Target: Copper chaperone from *Leptospira wolffii* (the sequence may be one domain of it): MYELILEGMTCSHCAKTVEKAVLSAEPSSKPSVDLDTQKVTVDNGDIEKISQAIEDSGYSVVSTRKL

Starting nanobody, numbered sequentially along the chain: EVQLQASGGGFVQPGGSLRLSCAASGYTDHILRIGWFRQAPGKEREFVSAISWLGSTRTYYADSVKGRFTISRDNSKNTVYLQMNSLRAEDTATYYCAPAKRVRGRWVPASYDYWGQGTQVTVSS

The structures and the changes in binding described here are computed by a model, not measured in an experiment.

## Round 1: R58Y

In the starting design, Arg58 sits in CDR2, resting against the target's Glu48 and Gln52 and hydrogen-bonding to Gln52. What happens when the mutation R58Y replaces this long, charged side chain with an aromatic one?

Prediction: predicted affinity increases, and Y58 is carried forward. Tyr58 lies against the target's Glu48, Lys49 and Gln52. Its own hydrogen bond to Gln52 is gone, but the binder's framework Tyr60 gains one there, while Leu32 in CDR1 loses its contact with Ser51. A likely reason is that a broad ring with a polar hydroxyl suits this mixed surface.

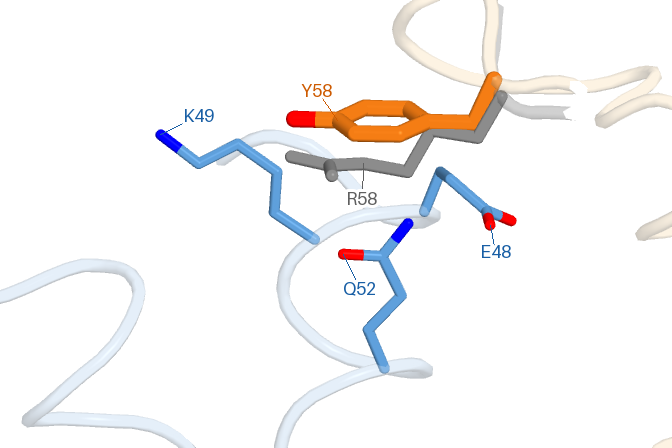
R58Y in close-up, with the old side chain in gray, the new one in orange and the target's Glu48, Lys49 and Gln52 in blue. Dashes in these pictures mark polar contacts in a single prediction; a bond that most other predictions lack is treated as absent in the text.

## Round 2: L32F, R33K, S52T, G55Y

Two of these mutations fall in CDR1 and two in CDR2. In the best design so far, Leu32 rests on the target's Val61, Arg33 forms salt bridges with Glu48 and Glu55, Ser52 sits against Glu48, and Gly55 lightly meets Asp46, Ile47 and Glu48. Can all four positions change together?

Prediction: the combination is predicted to weaken binding by a large margin, so it is dropped. The model settles on no reliable placement for the variant, leaving no new contacts to interpret. Three of the four replacements add bulk, which may crowd the interface, but the round cannot say which mutation matters.

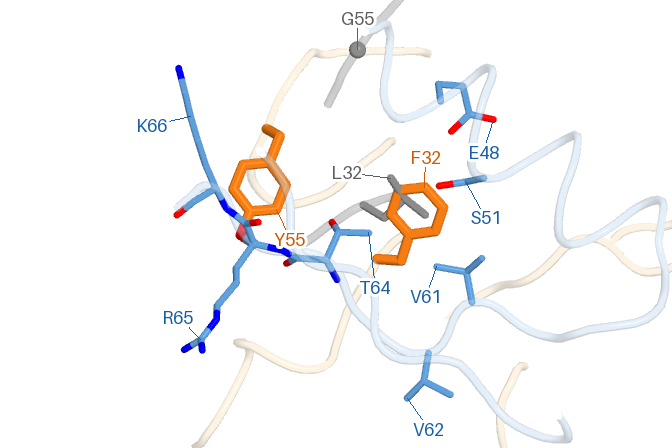
L32F and G55Y in close-up, with the target's Glu48, Ser51, Val61, Val62, Thr64, Arg65 and Lys66.

## Round 3: H30S, L54W, Y58R, A110V

His30 in CDR1 lightly meets the target's Ser63 and Thr64. Leu54 in CDR2 skims Tyr2, Ile47, Glu48 and Thr64. Tyr58 lies against Glu48, Lys49 and Gln52, and Ala110 in CDR3 grazes Val62. Does changing all four help?

Prediction: the set is expected to reduce affinity, and the best design so far stands. Ser30 gains a backbone-to-backbone hydrogen bond with the target's Thr64, and Val110 makes firmer contact with Val62. Trp54 still touches only lightly, and no longer reaches Tyr2. Arg58 loses Lys49. Undoing the change from round 1 may contribute, but the mutations are not separated here.

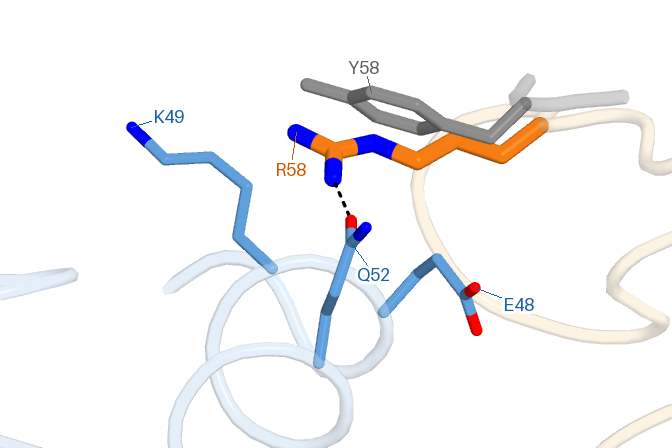
Y58R in close-up, with the target's Glu48, Lys49 and Gln52.

## Round 4: H30T, L32S, L54A, S56R

Three of these positions have the contacts already described: His30 near Ser63 and Thr64, Leu32 on Val61, and Leu54 skimming several residues. The fourth, Ser56 in CDR2, hydrogen-bonds to the target's Asp46, partly through its backbone. Would smaller side chains at three positions and a charged one at the fourth be an improvement?

Prediction: together they are predicted to strengthen binding, and all four are carried forward. Thr30 pairs backbone to backbone with the target's Thr64, Ser32 rests on Ser63, and Ala54 only brushes Ile47. Arg56 forms a salt bridge with Asp46. Tyr58 now hydrogen-bonds to Asp46 and lies against it, giving up Lys49 and Gln52, while Arg33 adds packing against Glu48. The opposite charges of Arg56 and Asp46 offer one plausible reason, though credit cannot be divided among the four.

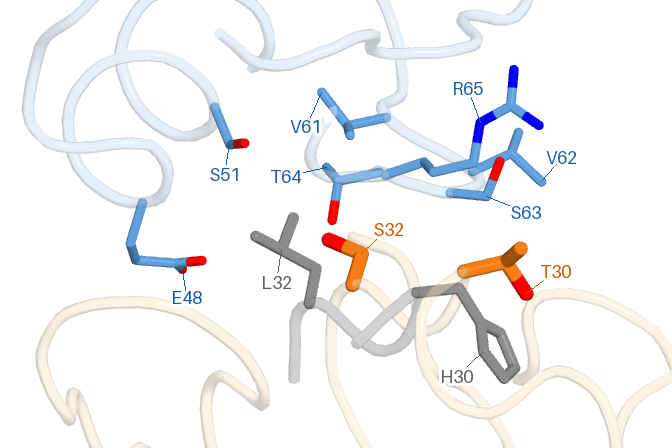
L32S and H30T in close-up, with the target's Glu48, Ser51, Val61, Val62, Ser63, Thr64 and Arg65.

## Round 5: Y58F, A110P

Tyr58 now hydrogen-bonds to the target's Asp46 and lies against Asp46 and Glu48. Ala110 grazes Val62. What if Tyr58 loses only its hydroxyl, while Ala110 becomes proline?

Prediction: the pair is predicted to be strongly deleterious, and neither mutation is kept. The model finds no dependable pose. Phenylalanine cannot make tyrosine's side-chain hydrogen bond, and proline restricts the backbone. Either could be responsible.

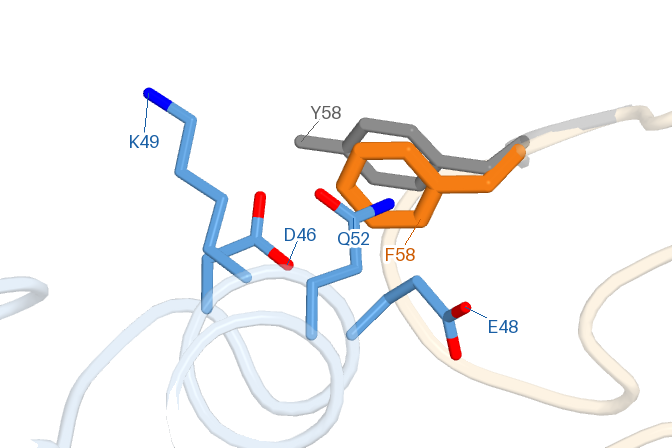
Y58F laid onto the earlier design's pose, with the target's Asp46, Glu48, Lys49 and Gln52.

## Round 6: R102Y, A110F

Arg102 in CDR3 rests against the target's Glu55, forms salt bridges with Glu55 and Asp56, and hydrogen-bonds to Ser60 through its backbone. Ala110 still has only its light contact with Val62. Can aromatic side chains take over at both positions?

Prediction: predicted affinity decreases sharply, so the best design so far is unchanged. No trustworthy pose emerges. Tyrosine lacks the positive charge that arginine offers to the acidic Glu55 and Asp56, a likely handicap, but the added bulk of Phe110 could matter too.

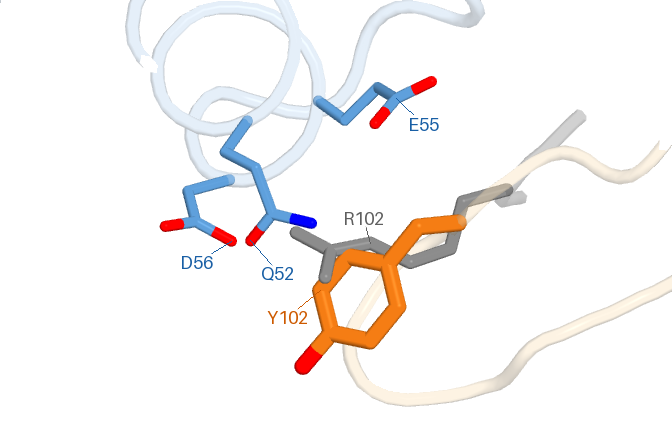
R102Y in close-up, with the target's Gln52, Glu55 and Asp56.

## Round 7: A110V, Y112A

Both positions are in CDR3. Ala110 grazes the target's Val62, and Tyr112 has no steady contact with the target. Is there anything to gain from residues that do so little at the interface?

Prediction: yes, the pair is expected to enhance affinity, and both mutations are carried forward. Yet Val110 still only grazes Val62, and Ala112 has no steady contact. The contacts therefore do not explain the gain, and the two mutations are not tested apart.

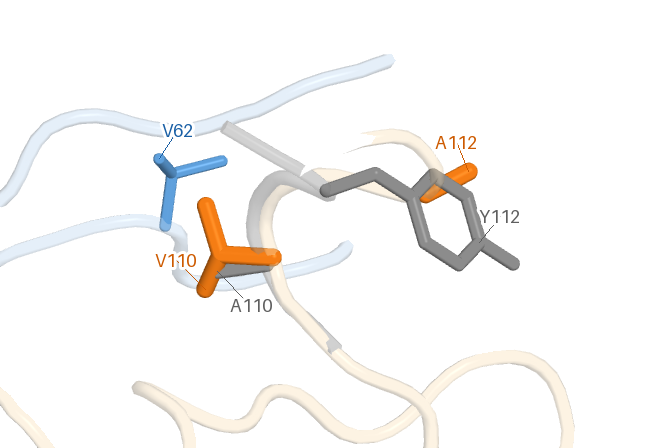
A110V and Y112A in close-up, with the target's Val62.

## Round 8: D29Y

Asp29 in CDR1 lies close to the target's Thr64, Arg65 and Lys66, with only light contact. Could a large aromatic residue make more of this edge?

Prediction: D29Y is predicted to weaken binding greatly, and Asp29 stays. The model offers no confident placement. The mutation removes a negative charge beside two positively charged target residues, which may explain the loss.

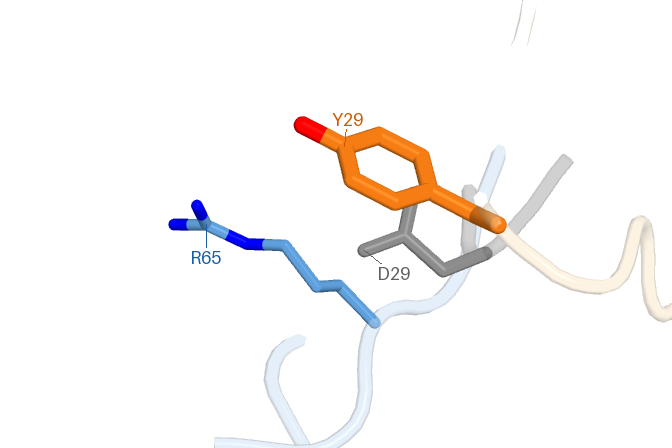
D29Y laid onto the earlier design's pose, with the target's Arg65.

## Round 9: Y58R

Tyr58 hydrogen-bonds to the target's Asp46 and rests on Asp46 and Glu48. This mutation restores the starting residue, now with Arg56 nearby in the same loop. Is arginine tolerated in the new setting?

Prediction: the change is predicted to be deleterious, with a large loss, and Tyr58 is retained. Arg58 moves to Glu48 and Gln52, hydrogen-bonding to Gln52, and Arg56 gains a backbone hydrogen bond to Asp46. Losing Tyr58's own contacts with Asp46 is a probable cause.

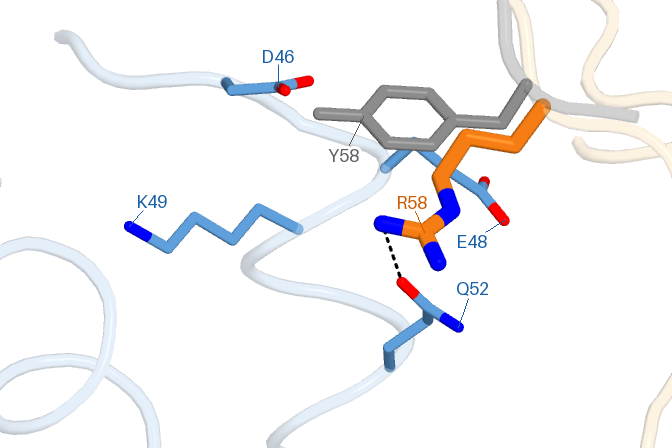
Y58R in close-up, with the target's Asp46, Glu48, Lys49 and Gln52.

## Round 10: T30N, R33T, Y58K, K101Y

Thr30 pairs with the target's Thr64 backbone to backbone. Arg33 rests on Glu48 and forms salt bridges with Glu48 and Glu55. Tyr58 engages Asp46 and Glu48, and Lys101 in CDR3 forms a salt bridge with Glu7. How does the interface fare when all four change?

Prediction: predicted affinity falls steeply, and none of the four is kept. The model reaches no reliable pose. R33T and K101Y each remove a positive charge that faces acidic target residues, a reasonable suspect, although the combination hides each mutation's share.

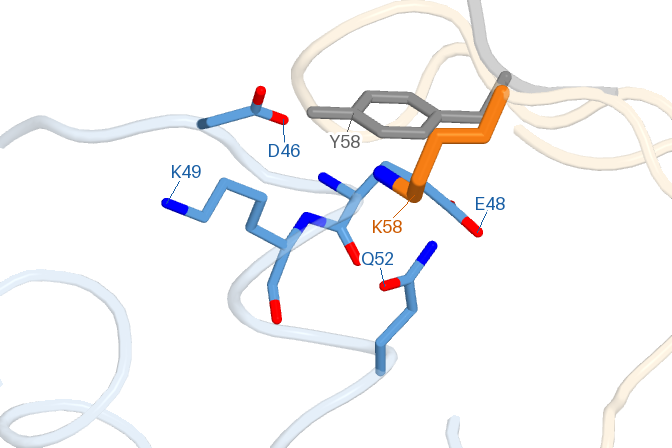
Y58K laid onto the earlier design's pose, with the target's Asp46, Glu48, Lys49 and Gln52.

## Round 11: R33K

Here Arg33 changes alone. It rests on the target's Glu48 and bridges Glu48 and Glu55. Lysine is also positively charged, so is it an adequate substitute?

Prediction: no, R33K is expected to reduce affinity markedly, and Arg33 remains. Lys33 nevertheless keeps the same modelled contacts, so these do not account for the drop. Arginine's larger charged group may serve two acidic partners better.

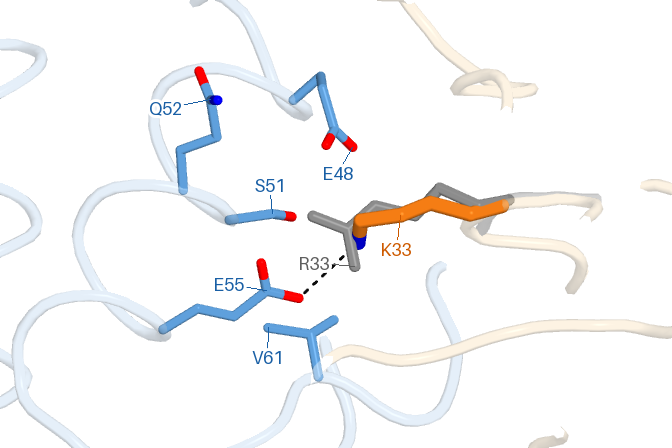
R33K in close-up, with the target's Glu48, Ser51, Gln52, Glu55 and Val61.

## Round 12: S32L

Ser32 in CDR1 rests against the target's Ser63. This mutation brings back the leucine of the starting design. Does a greasier side chain do better here now?

Prediction: S32L is predicted to weaken binding, and Ser32 stays. Leu32 exchanges Ser63 for contacts with Val61 and Thr64. A small polar residue may simply suit its serine neighbor better than a bulky hydrophobic one.

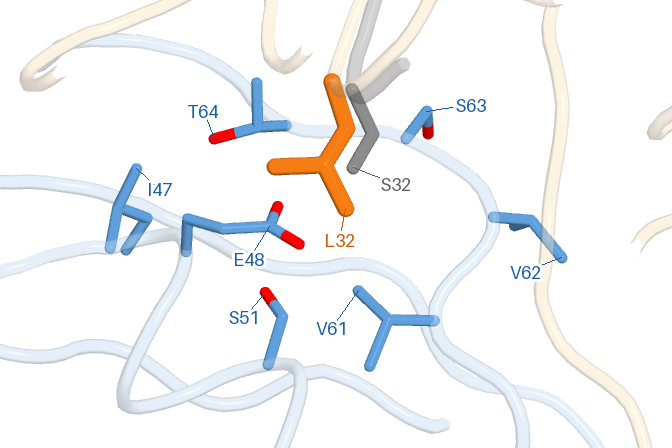
S32L in close-up, with the target's Ile47, Glu48, Ser51, Val61, Val62, Ser63 and Thr64.

## Round 13: I31T

Ile31 in CDR1 hydrogen-bonds to the target's Thr64 through its own backbone. If the backbone makes the bond, does the side chain matter?

Prediction: apparently it does, since I31T is predicted to be strongly deleterious and is not adopted. Thr31 keeps a backbone hydrogen bond to Thr64 and takes over the backbone-to-backbone pairing from Thr30, which shifts onto Arg65. The loss may reflect this rearrangement or the smaller hydrophobic surface.

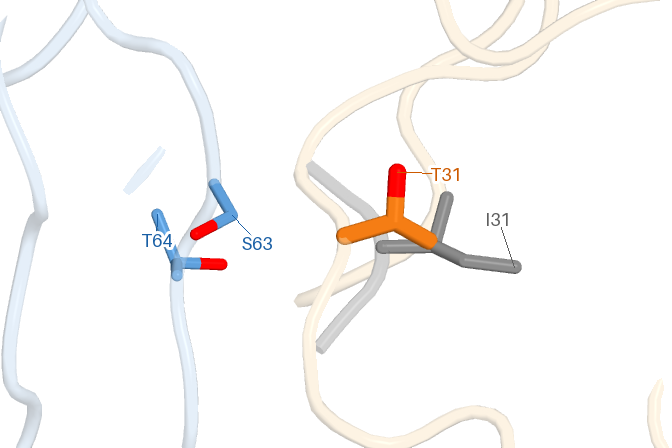
I31T in close-up, with the target's Ser63 and Thr64.

## Round 14: D29E

Asp29 lightly meets the target's Thr64, Arg65 and Lys66. Glutamate keeps the negative charge on a longer side chain. Does the extra reach pay off?

Prediction: D29E is predicted to be neutral, and the best design so far keeps Asp29. Glu29 rests more firmly on Arg65, without a predicted benefit. Retaining the negative charge probably explains why the change is tolerated.

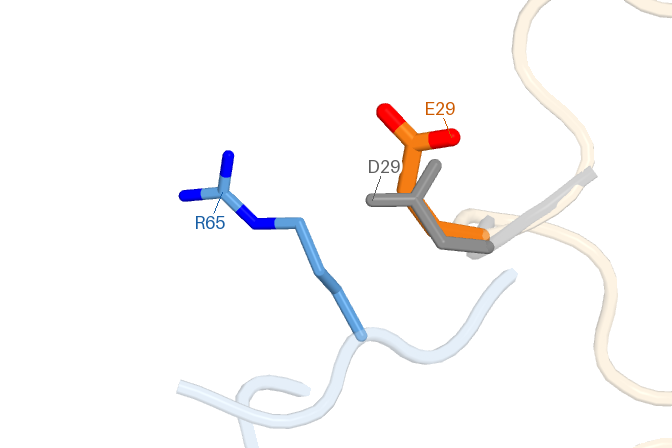
D29E in close-up, with the target's Arg65.

## Round 15: Y58F

Round 5 paired this mutation with another, and now it stands alone. Tyr58 hydrogen-bonds to the target's Asp46 and rests on Asp46 and Glu48. Is the aromatic ring enough by itself?

Prediction: it is not, as Y58F alone is predicted to weaken binding by a large margin. Tyr58 is kept. The model again finds no dependable pose. The hydroxyl is all that the mutation removes, so its hydrogen bond to Asp46 is likely important.

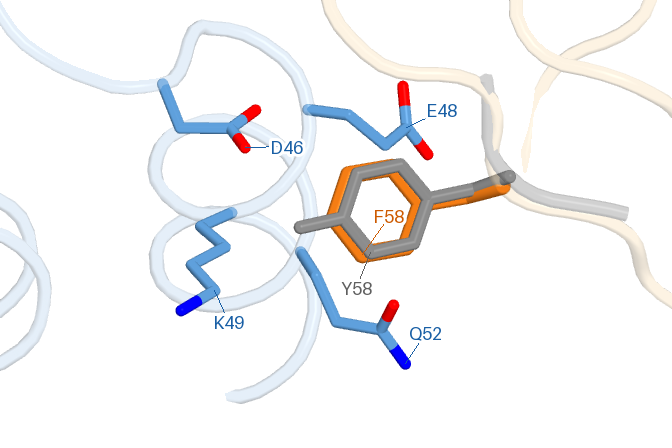
Y58F in close-up, with the target's Asp46, Glu48, Lys49 and Gln52.

## Round 16: I31D, S52G, Y58N, V103T

Ile31 hydrogen-bonds to the target's Thr64 through its backbone, Ser52 rests on Glu48, Tyr58 engages Asp46 and Glu48, and Val103 in CDR3 grazes Ser60. Can this more polar set compete?

Prediction: predicted affinity decreases, and the set is rejected. Asp31 pairs with Thr64 backbone to backbone, Thr103 hydrogen-bonds to Ser60, and Asp29 gains a salt bridge with Arg65. Arg33's side chain reaches the backbone of Val61 but leaves its packing on Glu48. Thr30 moves onto Arg65, losing its backbone pairing, and Ser32 loses Ser63. Gly52 only skims Glu48, and Asn58 rests on Glu48 without reaching Asp46. The smaller side chains at 52 and 58 may cost more than the new polar contacts return, but the mutations are not separated.

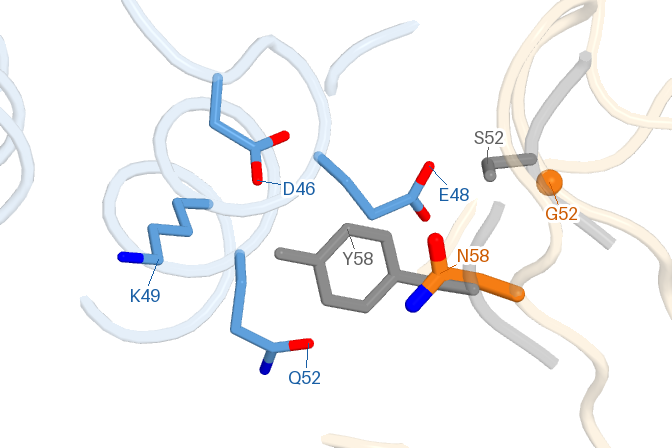
Y58N and S52G in close-up, with the target's Asp46, Glu48, Lys49 and Gln52.

## Round 17: I31R, G55R

Ile31 again offers its backbone hydrogen bond to the target's Thr64, while Gly55 in CDR2 lightly touches Tyr2. Would an arginine at each position find new partners?

Prediction: the pair is predicted to be deleterious, with a large loss, and the best design so far is left as it was. No reliable pose results. Both mutations introduce long, charged side chains, which may fit poorly here, but neither is tested alone.

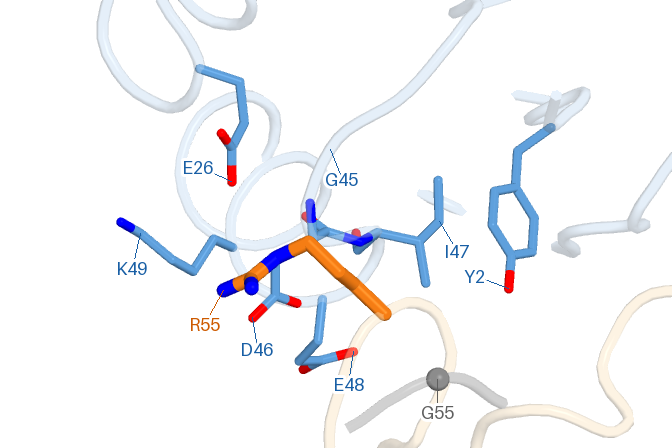
G55R laid onto the earlier design's pose, with the target's Tyr2, Glu26, Gly45, Asp46, Ile47, Glu48 and Lys49.

## The final design

The overall best is the design from round 7, with a predicted affinity far above the start: EVQLQASGGGFVQPGGSLRLSCAASGYTDTISRIGWFRQAPGKEREFVSAISWAGRTYTYYADSVKGRFTISRDNSKNTVYLQMNSLRAEDTATYYCAPAKRVRGRWVPVSADYWGQGTQVTVSS

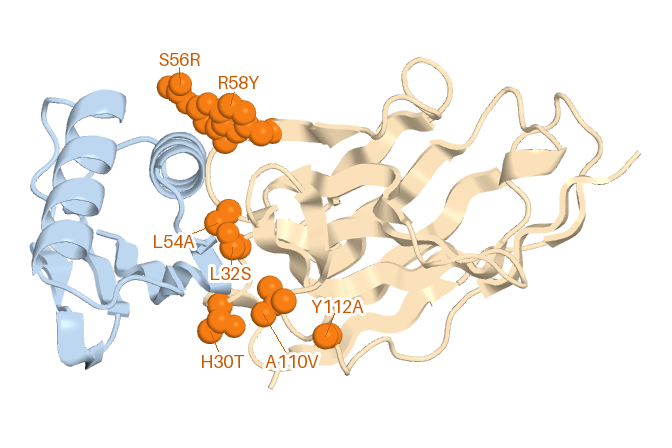
The whole final complex, with the target in pale blue, the binder in pale orange and the side chains that differ from the start as orange spheres.

## What this target wants from a binder

The predictions favor positive side chains facing the target's acidic patches. Arg33, facing Glu48 and Glu55, is the clearest case, because even lysine is predicted to be much worse. Lys101, facing Glu7, and Arg102, near Glu55, fit the same pattern, but they change only in combinations.

Position 58 favors tyrosine, with both its ring and its hydroxyl. Phenylalanine and arginine each lose heavily when tested alone in the later design. In CDR1, the predictions favor a small polar residue at 32, isoleucine at 31 and a negative charge at 29, near Arg65 and Lys66.

Support is weaker for Thr30, Ala54, Arg56, Val110 and Ala112, which arrive in groups. Arg56's salt bridge with Asp46 does not appear in the final modelled interface, which is itself only moderately confident. The predictions advise against giving up Arg33's charge or Tyr58's hydroxyl, and against an aromatic residue at 29. Bulk at 55 also looks risky, though it is never tested alone.